# A nanobody against a bacterial DUF503 protein, change by change

We began with a nanobody that sat against a helix of its target, a bacterial DUF503 domain-containing protein, with one loop reaching toward a neighboring strand. All structures and binding effects here are model predictions, and experiments might tell a different story.

Target: MIVAMACITLHLPENRSLKGKRSVLKSLIEKIRHRYNAAIAEVDDHDLWQQAKLGLALVSNDSQLLDAMITKIIRYIEDQHVAQVVDSQVELWHW

Starting nanobody: EVQLLESGGGEVQPGGSLRLSCAASGFDFKLAVMSWYRQAPGKQREWVSTIFPLGVTVYAESVKGRFTISRDNAKNTLYLQMSSLRAEDTAVYYCAKAKHDVFSGVDNEDSYDYWGQGTLVTVKP

Modelled complex:
């Protein structure tokens, strides 16, 4: 069993308020959950208007599939054109 | 335009080492699945190794434990560290970029849309 854990740092250059950030992130997180069946939440930088950190977890028996799924999620975030992925930290845990 | 340029090939004695490089441009390298292939004289081109965007690696059985694929996303460069080289490793080595959205079947040439020109590795008997 392999668990992938990721911390994805987002920049939101068009956002001007915490309320606006929460609205964008809520929509994005819900779309990612439904599309990729991923455990995902905002996990840090809650007080920043133009930066967010998303925590992400996936489980599989195939590390290649986990890399592919996280890569697809990162591409999906960028393709929504509401946030820019500026950092991603990923760890795979063989349990 | 996508460009892949291999370098680092040459002659080496059995048991020796070489490091191949592939300079990449014209695409978002950090999100690309990248592979090394090789073609010995008179043989079909064969898969050697793949590295996925987040660092997962897979190897052909014939090179496991001897070859290490790596990437440097800051330099847009793919590497193949080869050690314990054998005469059977003599081939032209190719850098390949997988088609957009391809994350499986990496040992199938049809998964790749761009190829370098190749660099020759010769392991002397």
């Amino acid at each position: 069993m392999i668990v992938a854990m990721a911390c994805i740092t987002l920049h939101l250059p068009e956002n001007r308020s915490l309320k606006g950030k929460r609205s964008v992130l809520k929509s994005l997180i819900e779309k990612i959950r439904h599309r990729y069946n991923a455990a995902i939440a905002e996990v840090d930088d809650h007080d920043l208007w133009q930066q967010a950190k998303l925590g992400l977890a996936l489980v599989s028996n195939d590390s290649q599939l986990l890399d592919a799924m996280i890569t697809k999620i990162i591409r999906y975030i960028e393709d929504q054109h509401v946030a820019q992925v500026v950092d991603s930290q990923v760890e795979l845990w063989h349990w | 335009e996508v460009q892949l340029l291999e370098s680092g090939g040459g002659e080496v004695q059995p048991g020796g080492s070489l490091r191949l490089s592939c300079a990449a441009s014209g695409f978002d390298f950090k999100l690309a699945v990248m592979s090394w292939y090789r073609q010995a004289p008179g043989k079909q081109r064969e898969w050697v190794s793949t590295i996925f965007p987040l660092g997962v690696t897979v190897y052909a059985e014939s090179v496991k434990g001897r070859f290490t694929i790596s990437r440097d996303n800051a330099k847009n460069t793919l590497y193949l560290q080869m050690s314990s080289l054998r005469a059977e490793d003599t081939a032209v080595y190719y850098c390949a970029k997988a088609k957009h959205d391809v994350f499986s079947g990496v040992d199938n040439e049809d998964s790749y849309d761009y190829w370098g020109q190749g660099t020759l590795v010769t392991v002397k008997p």

Residues are numbered sequentially along each chain, without an antibody numbering scheme. The binder's CDR2 loop, from F52 to V56, gathered around target D67, hydrogen bonding to it through the backbone. In CDR3, F103 lay against target A68, T71 and K72, while H100 and D101 met target R75. In CDR1, L31 made a backbone hydrogen bond to R75, and D28 sat near the like charge of target E78.

Each trial changed the binder and was compared with the parent sequence, meaning the best design up to that point.

## Trial 1

With V56I, computed binding went down. Valine had rested against target S63 and D67, its backbone hydrogen bonded to D67. Isoleucine is just one carbon larger, so space may be tight here, although the variant could not be placed reliably enough to show a clash.

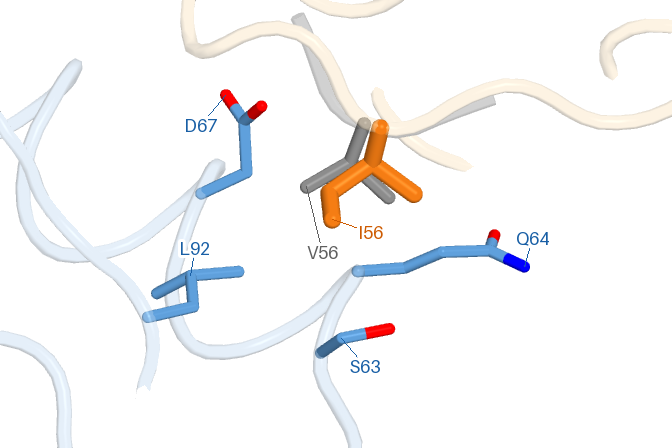
V56I beside target S63, Q64 and D67, with the old side chain gray, the new one orange and target residues blue. Here and below, any dashes link polar atoms that lie close in one sampled model; the text counts only contacts that most of the models share.

## Trial 2

G55Y with F103L was strongly disfavored by the calculation, and no dependable pose emerged. G55 had made a backbone hydrogen bond to target D67, and F103 had covered target A68, T71 and K72. Tyrosine might distort a turn suited to glycine, while leucine offers less surface than a ring. Either could have been responsible.

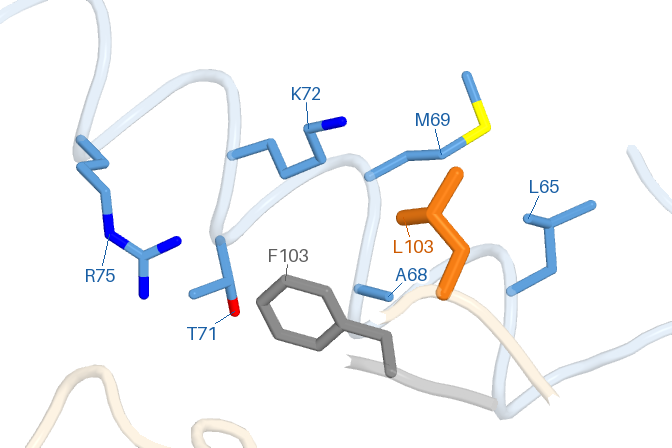
F103L near target A68, T71 and K72.

## Trial 3

The variant carrying P53Y and S104N was expected to be a much weaker binder. P53 had leaned on target T71, whereas S104 had no lasting contact. That casts suspicion on the loss of the compact, rigid proline, but the changes came together and the new pose was uncertain.

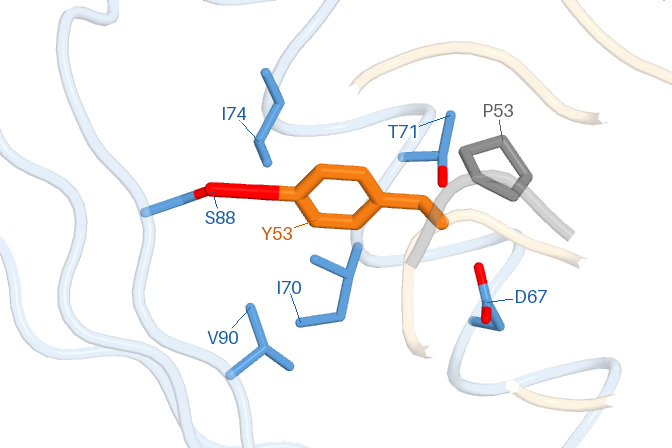
P53Y among target D67, T71 and I74.

## Trial 4

When F52G was paired with F103Y, computed binding dropped sharply, with no clear placement on the target. Glycine removed the ring that had lain against target Q64 and D67. Tyrosine kept the ring at 103 but added a hydroxyl, which might be hard to accommodate near target A68, T71 and K72.

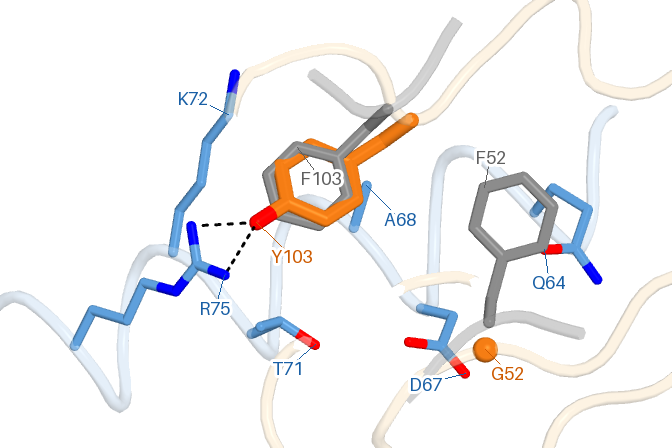
F103Y and F52G with target Q64, D67, A68, T71 and K72.

## Trial 5

Next came G55D and S104T, which the calculation heavily disfavored. S104 had no regular partner, but the backbone of G55 had bonded to target D67. An aspartate there would plausibly repel D67 and restrict the turn, though there was no trustworthy pose to check this against.

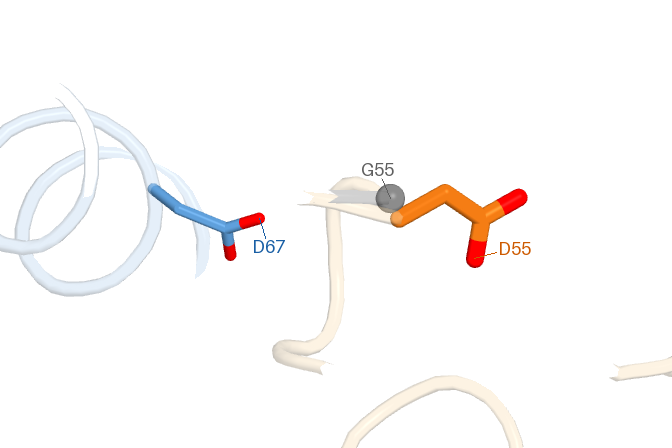
G55D beside target D67, with the variant laid onto the parent's pose.

## Trial 6

L54I, on its own, sent computed binding far down. Leucine had nestled against target D67, I70 and V90, with a backbone hydrogen bond to D67, and the variant found no convincing fit. These side chains are equal in size and similarly greasy, so the likely issue was shape: isoleucine branches right beside the backbone, where it could crowd the loop.

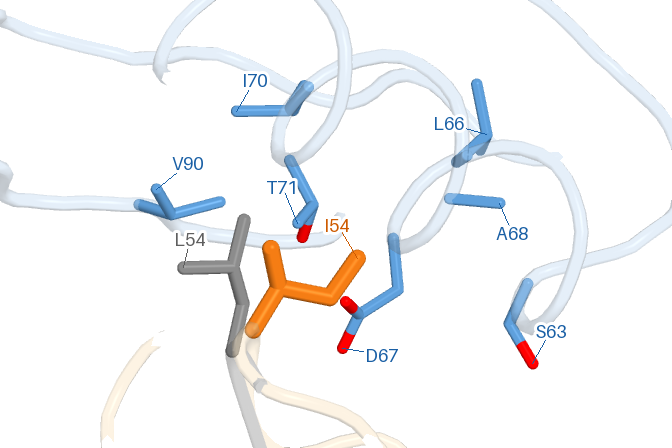
L54I laid onto the parent's pose, near target D67, I70 and V90.

## Trial 7

P53S plus H100D was expected to give a weaker binder. The proline had touched target T71 and the histidine had lain against target R75. You might think an aspartate would suit that arginine, but no reliable pose supported the pairing. Lost ring packing or a looser CDR2 could explain the decline.

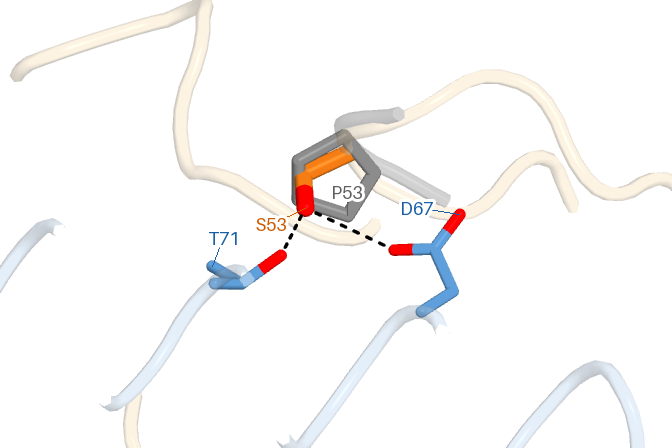
P53S next to target D67 and T71.

## Trial 8

V106T left computed binding essentially unchanged. Neither valine nor the similarly shaped, more polar threonine held a consistent target contact from this CDR3 position, which probably explains the indifference. The change was not kept.

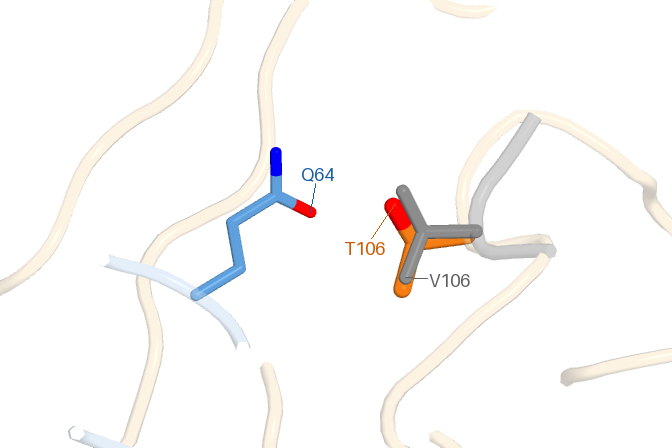
V106T shown with target Q64.

## Trial 9

Together, A32Y and F52G were strongly disfavored by the calculation, and the pose became uncertain. A32 had only grazed target R75, while F52 had pressed against target Q64 and D67. This drop shared F52G with trial 4, suggesting that the ring mattered, although neither trial isolated it.

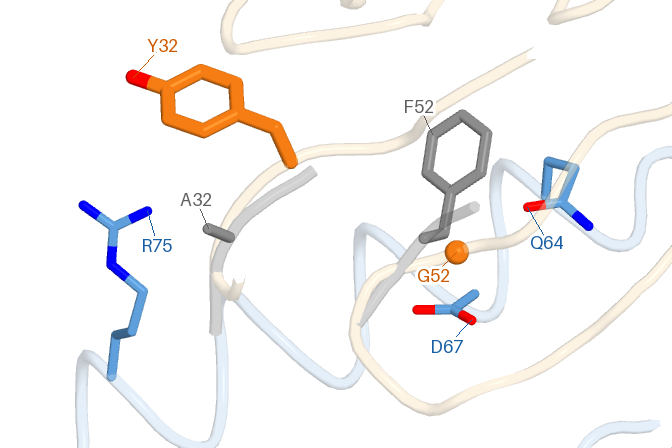
F52G and A32Y with target Q64, D67 and R75.

## Trial 10

With V56D and D101V, computed binding fell steeply. The first put a negative charge where valine had touched target S63 and the already negative D67. The second removed the charge behind a salt bridge to target R75. Both look electrostatically costly, though the new contacts could not be established.

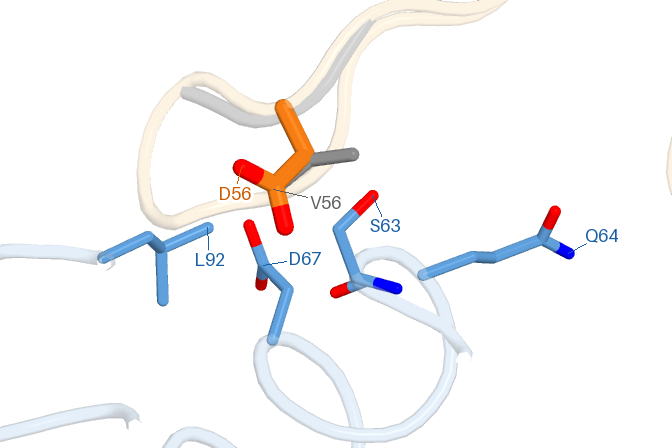
V56D laid onto the parent's pose, beside target S63, Q64 and D67.

## Trial 11

A nanobody with P53L and H100G was expected to be a far weaker binder, and its position on the target was unresolved. Leucine gave up proline's backbone constraint beside target T71, and glycine left no side chain to rest on target R75. Both loops may have become floppier.

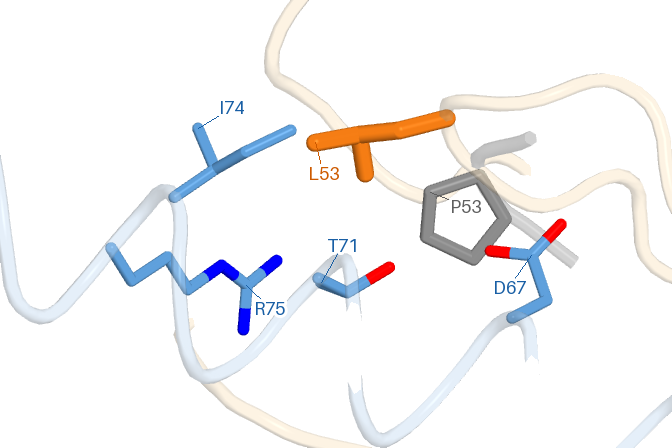
P53L near target T71, I74 and R75.

## Trial 12

Combining P53N with L54I brought computed binding down a long way. The parent's contacts here, with target T71 and with D67, I70 and V90, gave way to an ill-defined pose. Since L54I alone had caused a large drop, we learned little about the asparagine.

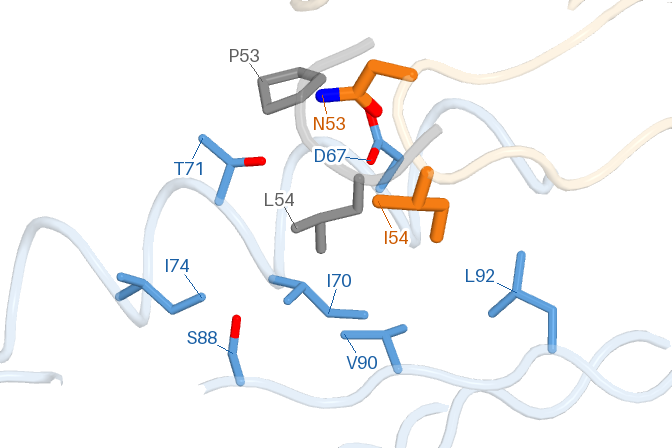
L54I and P53N among target D67, I70, T71 and V90.

## Trial 13

L54Q and V58W were heavily disfavored by the calculation. Glutamine put a polar amide where leucine had met the hydrophobic target residues I70 and V90, and tryptophan added bulk where valine had just brushed target Q64. Without a credible pose, either mismatch remained possible. The parent sequence was still the starting design.

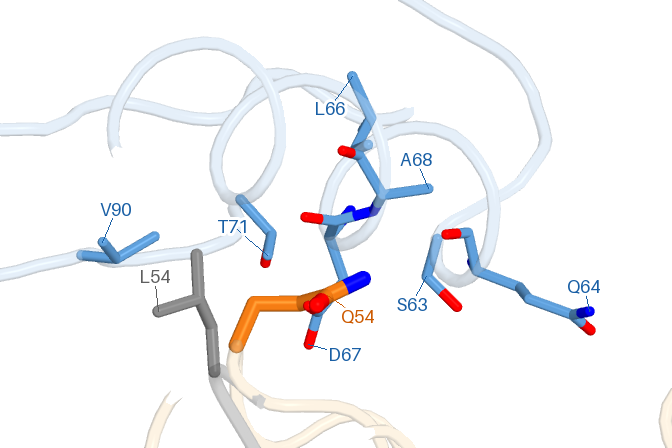
L54Q laid onto the parent's pose, near target D67, T71 and V90.

## Trial 14

With K30R, computed binding went up. Lysine at this CDR1 position had no stable partner, but arginine formed a salt bridge with target E78. Both are positive, so the gain probably came from arginine's longer reach and its broad guanidinium group, which pairs well with a carboxylate. Binder F103 also picked up contact with target R75. K30R entered the parent sequence.

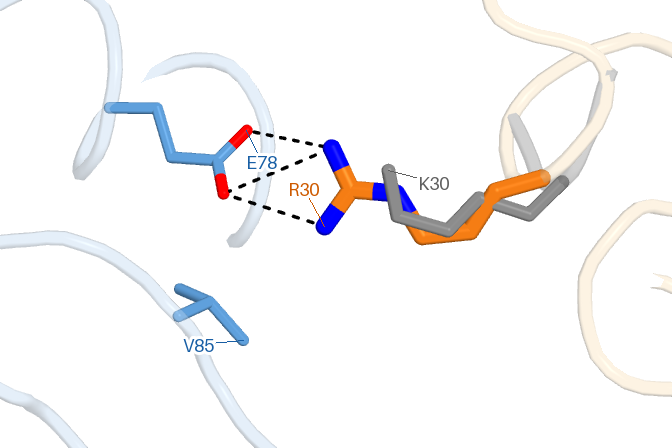
K30R with target E78 and V85.

## Trial 15

L54M with V58H was favored by the calculation. Methionine kept the backbone hydrogen bond to target D67 and the packing against D67, I70 and V90, and its flexible, unbranched chain also reached target I74. At 58, where the parent's valine now rested against target Q64, histidine made a hydrogen bond to that residue.

Elsewhere, binder F103 gained a backbone hydrogen bond to Q64 and lost its contact with R75, while binder V56 stopped packing against Q64. The credit could not be divided between the changes, and both were carried forward.

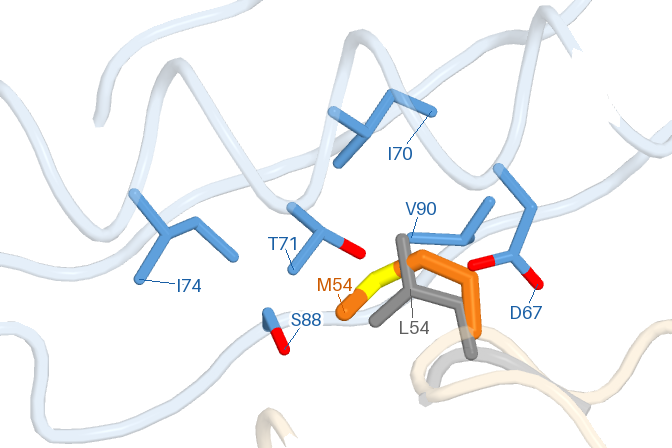
L54M among target D67, I70, I74 and V90.

## Trial 16

Adding A32Y and M54F was expected to make a stronger binder. Phenylalanine retained methionine's contacts and added target T71, its ring apparently filling the space between helix and strand more fully. Tyrosine only skimmed target R75, where the parent's alanine had no persistent contact. Binder V56 regained target Q64, and binder H100 gained a backbone hydrogen bond to R75.

The contacts point toward M54F, but it was not tested alone. Both changes joined the parent sequence.

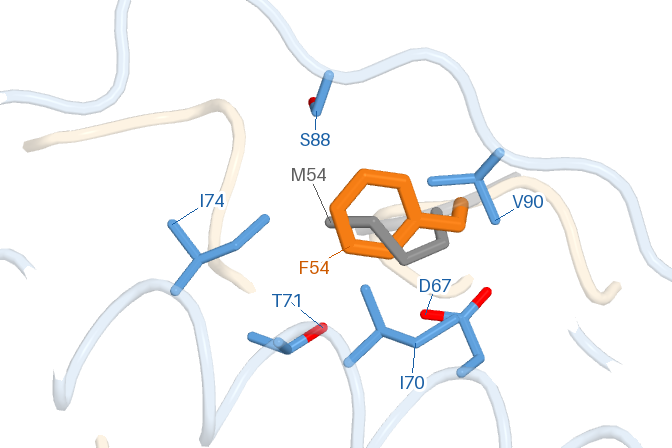
M54F among target D67, I70, T71, I74 and V90.

## Trial 17

F52G and F103Y, repeated on this parent sequence, drove computed binding sharply down. F52 had still lain against target Q64 and D67, and F103 had bonded to Q64 through its backbone while covering A68, T71 and K72. As in trial 4, no secure pose remained, so the gains elsewhere apparently could not compensate.

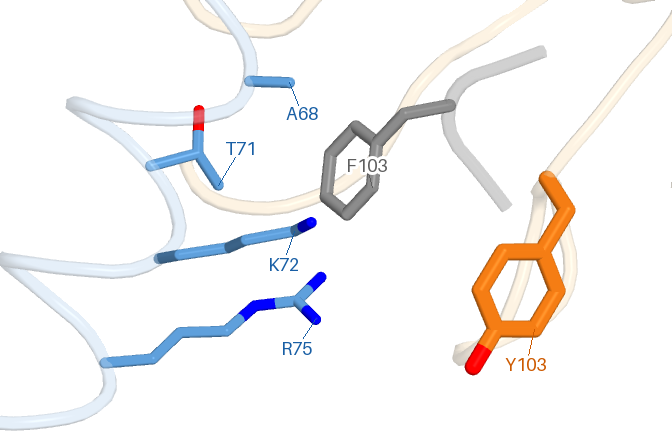
F103Y laid onto the parent's pose, beside target A68, T71, K72 and R75.

## Trial 18

F52K with F54V was strongly disfavored by the calculation, leaving the placement in doubt. Lysine might have paired with target D67, but it lacks the flat face that had met Q64 and D67. Valine branches beside the backbone like isoleucine, and was probably too short to span target I70, I74 and V90. Neither change was kept.

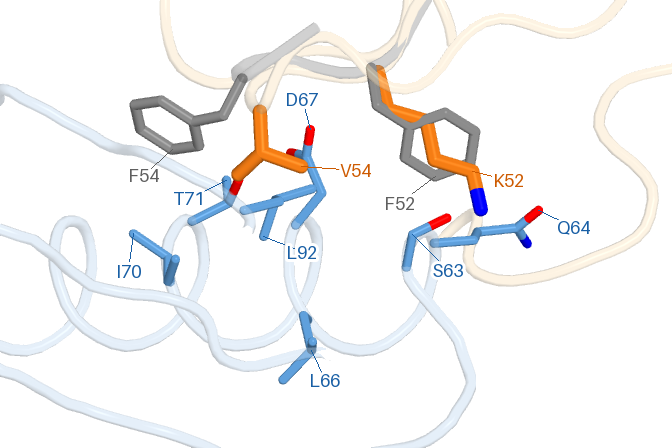
F54V and F52K laid onto the parent's pose, near target Q64, D67, I70 and T71.

## The resulting design

The best design was that of trial 16, carrying K30R, A32Y, L54F and V58H relative to the start. It was expected to be a much stronger binder than the starting nanobody, with moderate confidence in its predicted interface.

Final nanobody: EVQLLESGGGEVQPGGSLRLSCAASGFDFRLYVMSWYRQAPGKQREWVSTIFPFGVTHYAESVKGRFTISRDNAKNTLYLQMSSLRAEDTAVYYCAKAKHDVFSGVDNEDSYDYWGQGTLVTVKP

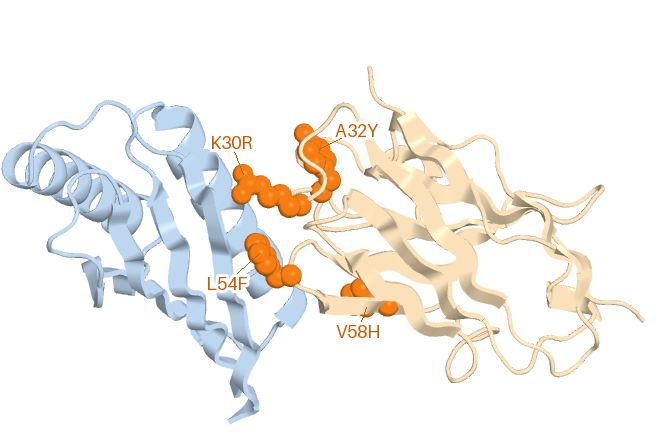
The whole final complex, with the target pale blue, the binder pale orange and side chains that differ from the start as orange spheres.

## What this target wants from a binder

So what should you take away? The predictions favored a CDR2 whose backbone hydrogen bonds to target D67 from positions 54 to 56, with a ring at 52, proline at 53, glycine at 55 and a compact valine at 56. At 54 they favored a sizable hydrophobic side chain reaching target I70, I74 and V90, phenylalanine in the best design.

Around that core, they favored arginine at 30 for target E78, histidine at 58 for target Q64, histidine at 100 against target R75, and phenylalanine at 103 along the helix. Many of these preferences were inferred from paired changes, and the cleanest evidence came from positions 30, 54 and 56.

The predictions argued against branching next to the backbone or a polar side chain at 54, extra bulk at 56, negative charges near target D67, and giving up the ring at 52 or the proline and glycine that probably shape the loop.